Designing a minibinder against a GAF domain-containing protein

A tryptophan on a beta strand is the most distinctive residue of this site on the target, a GAF domain-containing protein. The site also takes in a helix bearing acidic side chains and several loops. The binder has 63 residues and meets it with two helices. Nothing here was measured: all structures and effects on binding are computed.

Target sequence: MSAMITDAVFQQTFRAMQQKPGVILFTALQWIPQRSSLKRLFTSHPADYPVGGEKTVEISPGWLGTVIEDKKPFLAPDLEALREVFSDSQLIQQLGCGAVINVPVLDQQHNVVGVLALLDAEGKYTQQSVETAVDVINANLSALVQAFEAHPTESPEAPAKDTV

Starting binder: MTFEEFLIEFQYFLIRVKQFFAFARKKREKGVDLENDPEFQRALRFLIKMAEYHLEKFRELLQ

Structure prediction before any mutation:
């Protein structure tokens, strides 16, 4: 599966999310269960917030329990909520963002294959925004699952410095 | 999977264990009753699943 086809599906989803519920920064994160890590496969802002890198220490246990274990969307409506969950929020704030929606993408076996992240200004998102984002994802779910599954899993590298 | 790949994956699990203890400690400092906290229970359930995965990989090495 070529990267061009994968990018097209994520780009299409980004444009739909721009219409509703609205989004400044959109990313697609591959879930890597063997390492409990997320790898950014797509970003709407590649110059400022590039693809690549595995997030291990930046992800709180509470978030993992909600999104990965319970397979539920997550909402951080303001900077306080966002900082409690993600340790690296400074760059996001520089892009004008202070709220996040995370939606797990599930395959037919009910396994998380990835997470879509919508970020916008503090106070922009409500529970209705979450439901709208979920509806957008469900309208194209099969294509999104295929896009995540088409990306090769790289061989693991030893973790970098990882103090809590 | 190779033994080297297993060891790398297990190092990531150890990071998650450390993070879980820090997460638990912070909640206790805020006075949270962990046994009745849904967020803590979800995080613990996920940690247990990660531990079960690695135990199974250890068992495969015994064969």
């Amino acid at each position: 599966m070529s990267a061009m086809i994968t990018d097209a599906v994520f780009q299409q989803t980004f444009r739909a999310m721009q219409q509703k519920p609205g989004v400044i920064l959109f990313t697609a994160l591959q879930w890597i269960p063997q390492r409990s890590s997320l790898k950014r496969l797509f970003t709407s802002h590649p110059a400022d917030y590039p693809v690549g890198g595995e997030k291990t220490v930046e992800i709180s246990p509470g978030w993992l329990g909600t999104v990965i274990e319970d397979k539920k969307p997550f909402l951080a409506p303001d900077l306080e909520a966002l900082r409690e969950v993600f340790s690296d929020s400074q760059l996001i704030q520089q892009l004008g963002c202070g709220a996040v929606i995370n939606v797990p993408v599930l395959d037919q076996q009910h396994n998380v294959v990835g997470v879509l992240a919508l970020l916008d200004a503090e106070g922009k998102y409500t529970q209705q925004s979450v439901e709208t984002a979920v509806d957008v994802i469900n309208a194209n779910l099969s294509a999104l699952v295929q896009a995540f599954e088409a990306h090769p899993t790289e061989s693991p590298e030893a973790p970098a410095k990882d103090t809590v | 999977m190779t033994f080297e790949e297993f060891l790398i994956e297990f190092q990531y699990f150890l990071i998650r264990v450390k993070q879980f203890f820090a997460f638990a400690r912070k909640k206790r400092e805020k006075g949270v009753d962990l046994e009745n906290d849904p967020e803590f229970q979800r995080a613990l359930r996920f940690l247990i699943k990660m531990a079960e995965y690695h135990l199974e990989k250890f068992r495969e090495l015994l064969q």

Each variant makes substitutions in the incumbent, the best binder so far, and is compared with it.

Variant 1. Q: What is the expected binding outcome of I8V? A: Probably unchanged binding. On the binder's first helix, valine rests against target loop residues P156, E157 and A158 just as isoleucine does, so the extra carbon seems dispensable here. The incumbent stays.

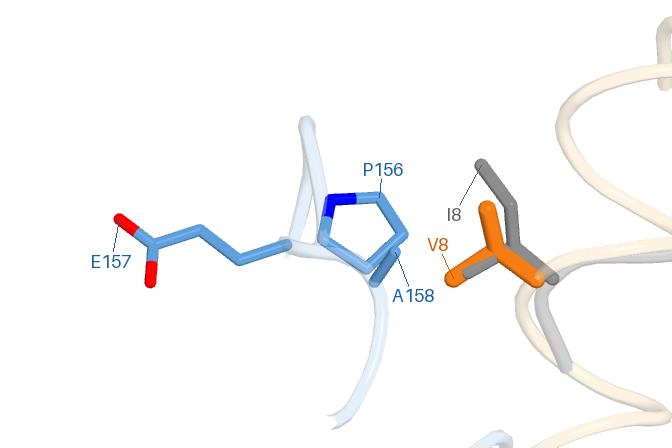
I8V beside P156, E157 and A158, with the old side chain gray, the new one orange and target residues blue. The close-ups each come from a single predicted structure, whose polar contacts are dashed; some don't hold up in repeat predictions, and the text doesn't count them.

Variant 2. Q: Does E5Q leave the predicted affinity intact? A: Yes, roughly. Both side chains lie against target P156 from the first helix, a contact that needs no charge. Elsewhere, binder Y53 gains contact with target Q34, while binder I8 and R16 lose target E157 and T56, respectively. E5Q is not kept.

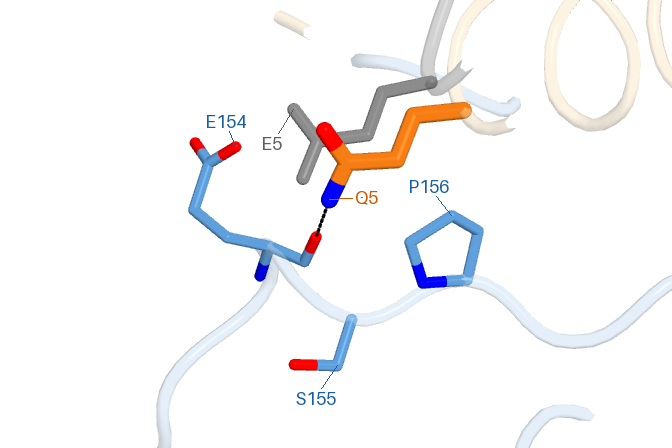
E5Q with target E154, S155 and P156.

Variant 3. Q: Up, down or flat: how does Y53H affect modelled binding? A: Flat. This second-helix tyrosine only grazes target Q34, so there is probably little to lose when histidine makes no lasting contact. Binder Q19 adds a hydrogen bond to the target's I59 backbone, but the incumbent stands.

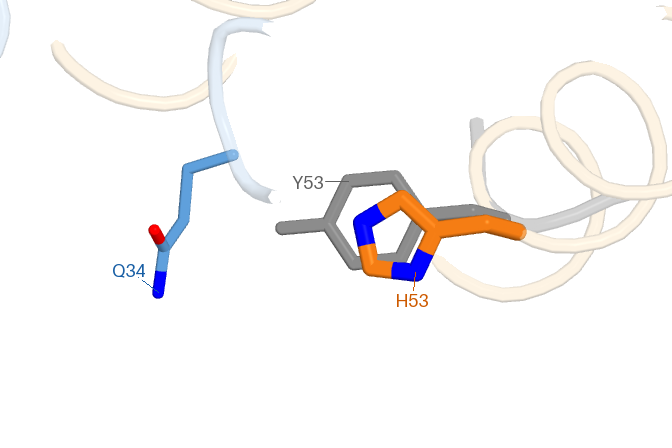
Y53H with target Q34.

Variant 4. Q: Is R16Y with F23W a gain, a loss or neutral for predicted binding? A: A loss. From the first helix, R16 hydrogen-bonds to the backbone of target S36, T56 and I59. Tyrosine gives up those bonds and only leans on target P61 and L64. W23 covers target P61 and G62 as phenylalanine does. The missing bonds are a plausible cause, though neither substitution is tested alone. Both are discarded.

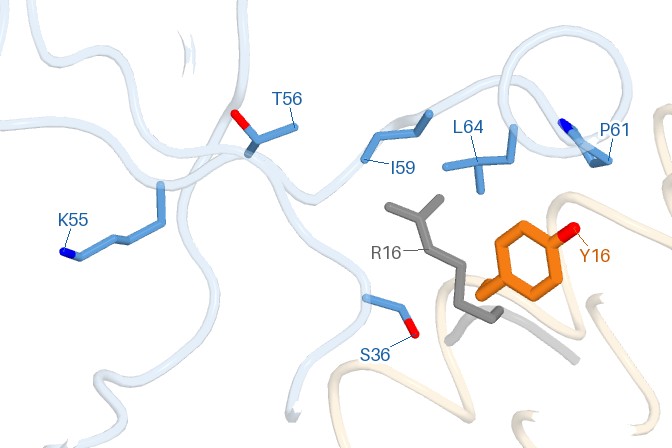
R16Y with target S36, T56, I59, P61 and L64.

Variant 5. Q: What is A43M expected to do to binding? A: Probably diminish it greatly. The second-helix alanine sits against target P61. With methionine, no reliable bound arrangement emerges, so there are no new contacts to examine. One inference is that the longer side chain lacks room. Alanine stays.

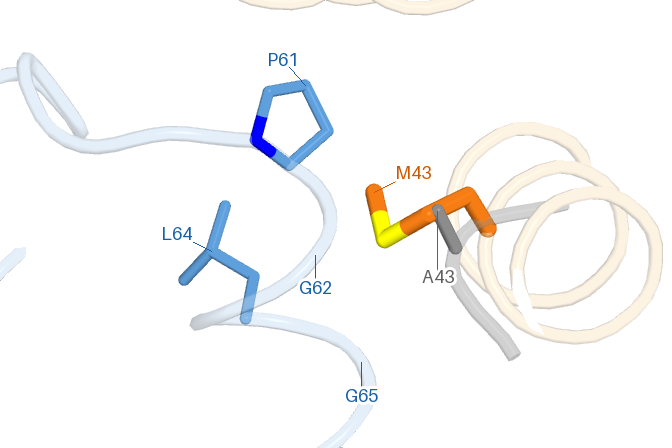
A43M with target P61, G62, L64 and G65.

Variant 6. Q: Does M50R leave the modelled affinity as it is? A: No, it increases. Methionine on the second helix merely brushes target S36, whereas arginine hydrogen-bonds to the backbone of target P33. A long hydrogen-bond donor appears to suit this loop's carbonyl oxygen. The variant becomes the incumbent.

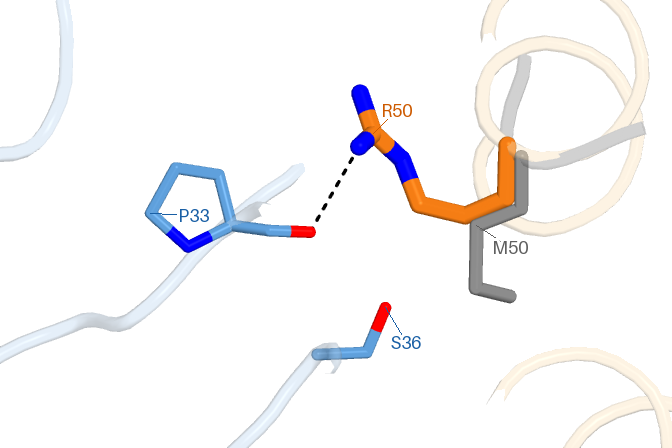
M50R with target P33 and S36.

Variant 7. Q: Does R45W send predicted binding up, down or leave it flat? A: Flat. Tryptophan on the second helix keeps arginine's contact with target E69 but forfeits the salt bridge to target D70. That bridge may be expendable because binder R42 also pairs with D70. The incumbent keeps R45.

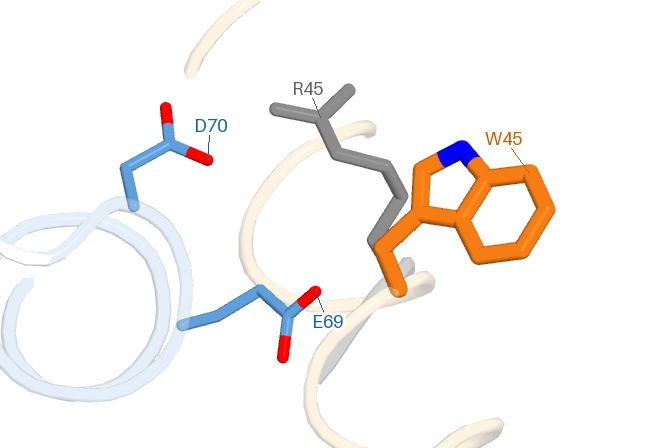
R45W with target E69 and D70.

Variant 8. Q: Label Q19D with R50L as a predicted gain, loss or neutral. A: Neutral. On the first helix, aspartate loses glutamine's hydrogen bond to the target's V57 backbone and only skims target I59 and P61. Leucine trades the bond to target P33 for packing against target S36. That packing might compensate, but the contacts do not clearly explain the tolerance. Neither is kept.

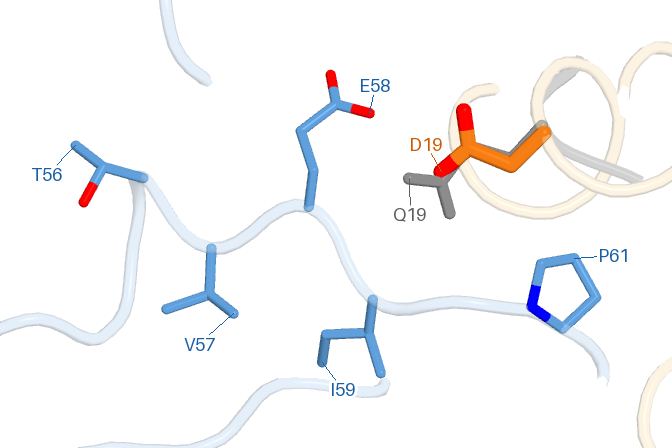
Q19D with target V57, I59 and P61.

Variant 9. Q: What binding outcome is expected from I15L? A: Probably little change. Isoleucine on the first helix touches target P159 and T163; leucine keeps P159 and reaches target V57 instead. Either hydrophobic shape seems to fit between these loops. I15 remains.

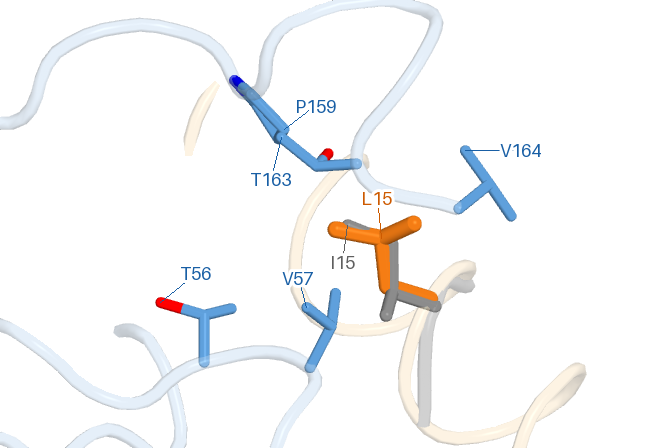
I15L with target V57, P159 and T163.

Variant 10. Q: Does I8V with E9Q preserve the predicted affinity? A: No, it drops. Valine now loses the packing on target P156 to A158, barely reaching P156 and R35. Its neighbour Q9 touches target Q34 as glutamate does, and binder R16 loses its bond to target I59. I8V alone is neutral in the starting binder, so E9Q or the combination may be responsible. Both are dropped.

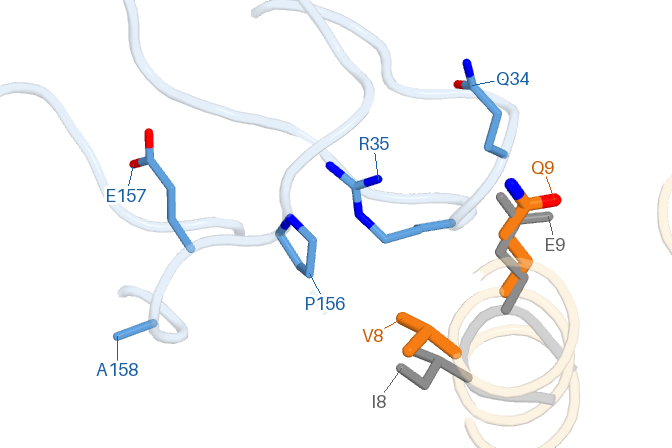
I8V and E9Q with target Q34, R35 and P156 to A158.

Variant 11. Q: Up, down or flat: where do R16H and R45H take modelled binding? A: Far down. H16 holds target S36 but loses T56, I59 and L64. H45 hydrogen-bonds to target E69 and gives up the bridge to D70. Since R45W loses that bridge harmlessly, the shorter reach at position 16 is the likelier cause, though it is not isolated. Both arginines stay.

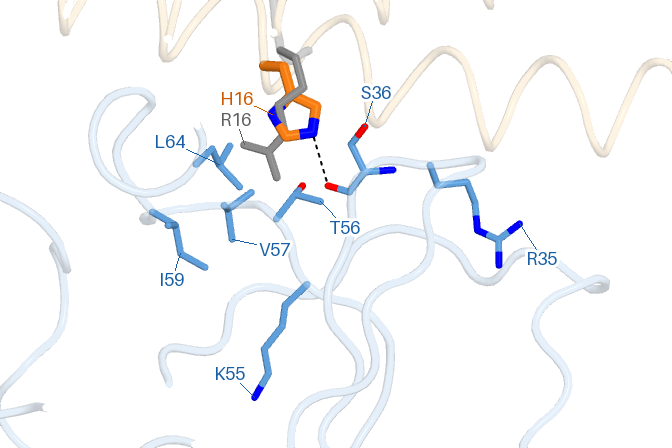
R16H with target S36, T56, I59 and L64.

Variant 12. Q: Gain, loss or neutral: what is predicted for F13H with F23W? A: A gain. Neither side chain at first-helix position 13 makes steady contact with the target. W23 lies on target P61 and G62 as before, and binder R16 adds packing against target I59. A broader ring may cover the proline better, but the credit cannot be divided, and F23W also appears in the unfavorable variant 4. Both substitutions enter the incumbent.

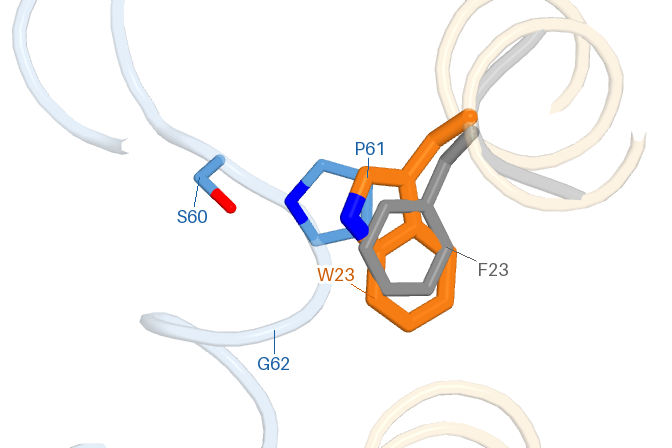
F23W with target S60, P61 and G62.

Variant 13. Q: What is the expected effect of F46N on binding? A: Probably much weaker binding. From the second helix, phenylalanine nestles against target W31, L64, I68 and E69. Asparagine keeps only E69, adding a hydrogen bond to it, and binder R42 loses its bond to target T66. A small polar group apparently cannot replace a ring on this hydrophobic patch. F46 stays.

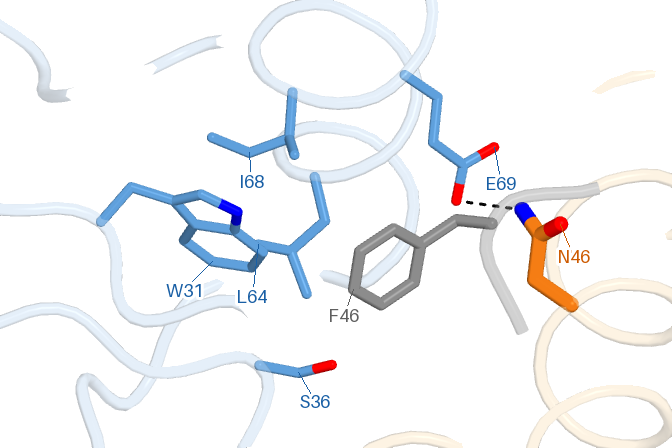
F46N with target W31, L64, I68 and E69.

Variant 14. Q: Is the computed affinity intact after R50E? A: No, it falls. Glutamate cannot donate arginine's hydrogen bond to the target's P33 backbone and bonds to target S36 instead. Leucine also lacks the P33 bond yet is tolerated alongside Q19D, so the negative charge may be part of the cost. R50 is retained.

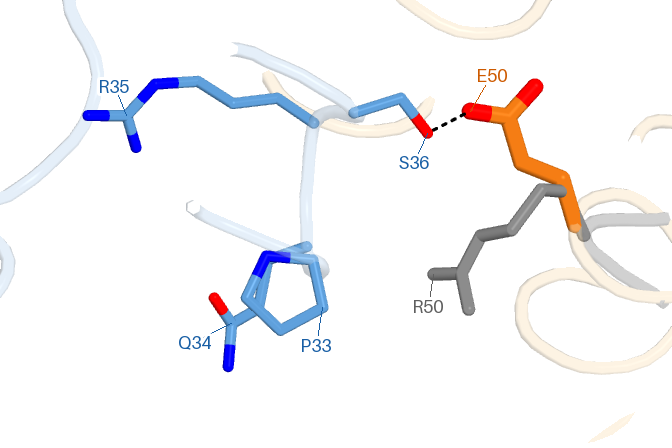
R50E with target P33 to S36.

Variant 15. Q: Is predicted binding up, down or flat for I48R with K49R? A: Up. On the second helix, position 48 has no steady target contact either way, and R49 keeps lysine's packing and salt bridge with target E69. Binder I15 gains target V164 while a few other loop contacts lapse. Added positive charge near the acidic helix might help, but the contacts leave the cause open. Both are carried forward.

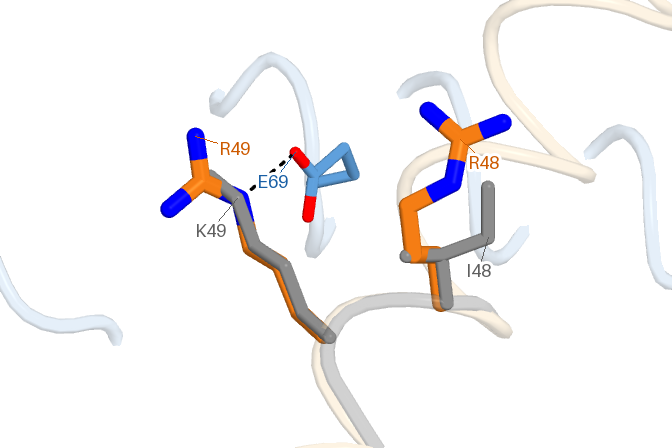
K49R and I48R with target E69.

Variant 16. Q: Label I8M with E39H as gain, loss or neutral for modelled binding. A: Loss. Methionine adds target P156 to isoleucine's contact with A158. On the second helix, histidine gives up glutamate's contact with target G62, and elsewhere binder Q11 loses target P159. The lost contacts may outweigh the new ones, but neither substitution can be singled out. The incumbent is unchanged.

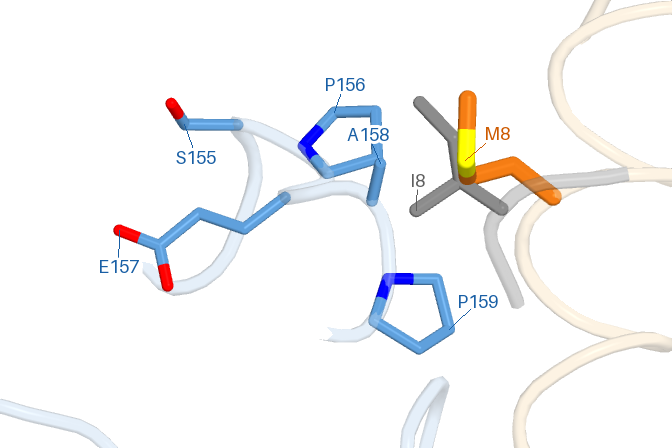
I8M with target P156, A158 and P159.

Variant 17. Q: What binding outcome is expected for F46D? A: Probably greatly diminished binding. Aspartate abandons phenylalanine's contacts with target W31, L64 and I68 and puts a negative charge beside target E69. Uncharged asparagine also fares very poorly, so lost hydrophobic packing is the likely common cause, with repulsion a possible addition. The substitution is rejected.

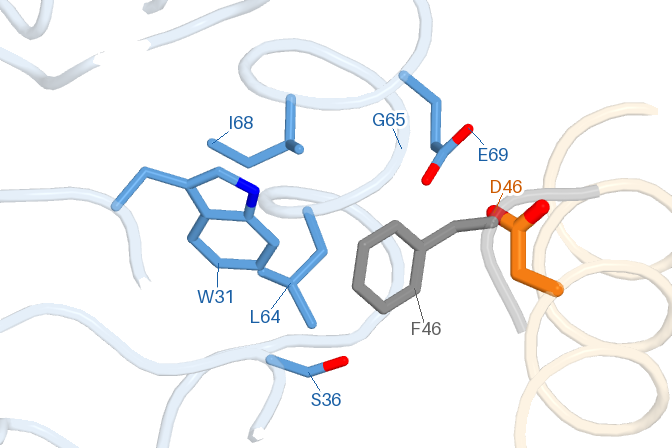
F46D with target W31, L64, I68 and E69.

The best design overall is variant 15, which carries F13H, F23W, I48R, K49R and M50R. It is predicted to bind far better than the starting binder, with a confidently modelled interface.

Final binder: MTFEEFLIEFQYHLIRVKQFFAWARKKREKGVDLENDPEFQRALRFLRRRAEYHLEKFRELLQ

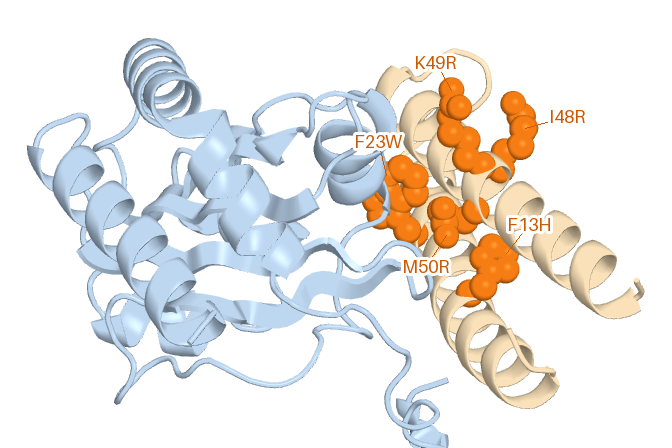
The final complex, with the target pale blue, the binder pale orange and side chains that differ from the start as orange spheres.

For this target, the predictions favor a large hydrophobic ring at binder position 46, against target W31, L64 and I68, and a small residue at 43, next to target P61. They favor arginine at 16 and 50, where long donors reach the target's backbone, although the evidence at 16 comes only from paired substitutions. The best design also sets binder R42, R45 and R49 against target E69 and D70, binder W23 over target P61 and G62, and binder Y12 against target R35, T56 and P159. Positions 12 and 42 are never varied, so their needs are untested.

Binder positions 5, 8, 15, 45 and 53 each tolerate a single substitution. The predictions argue against small polar or acidic residues at 46, methionine at 43, glutamate at 50 and, less certainly, a ring in place of arginine at 16.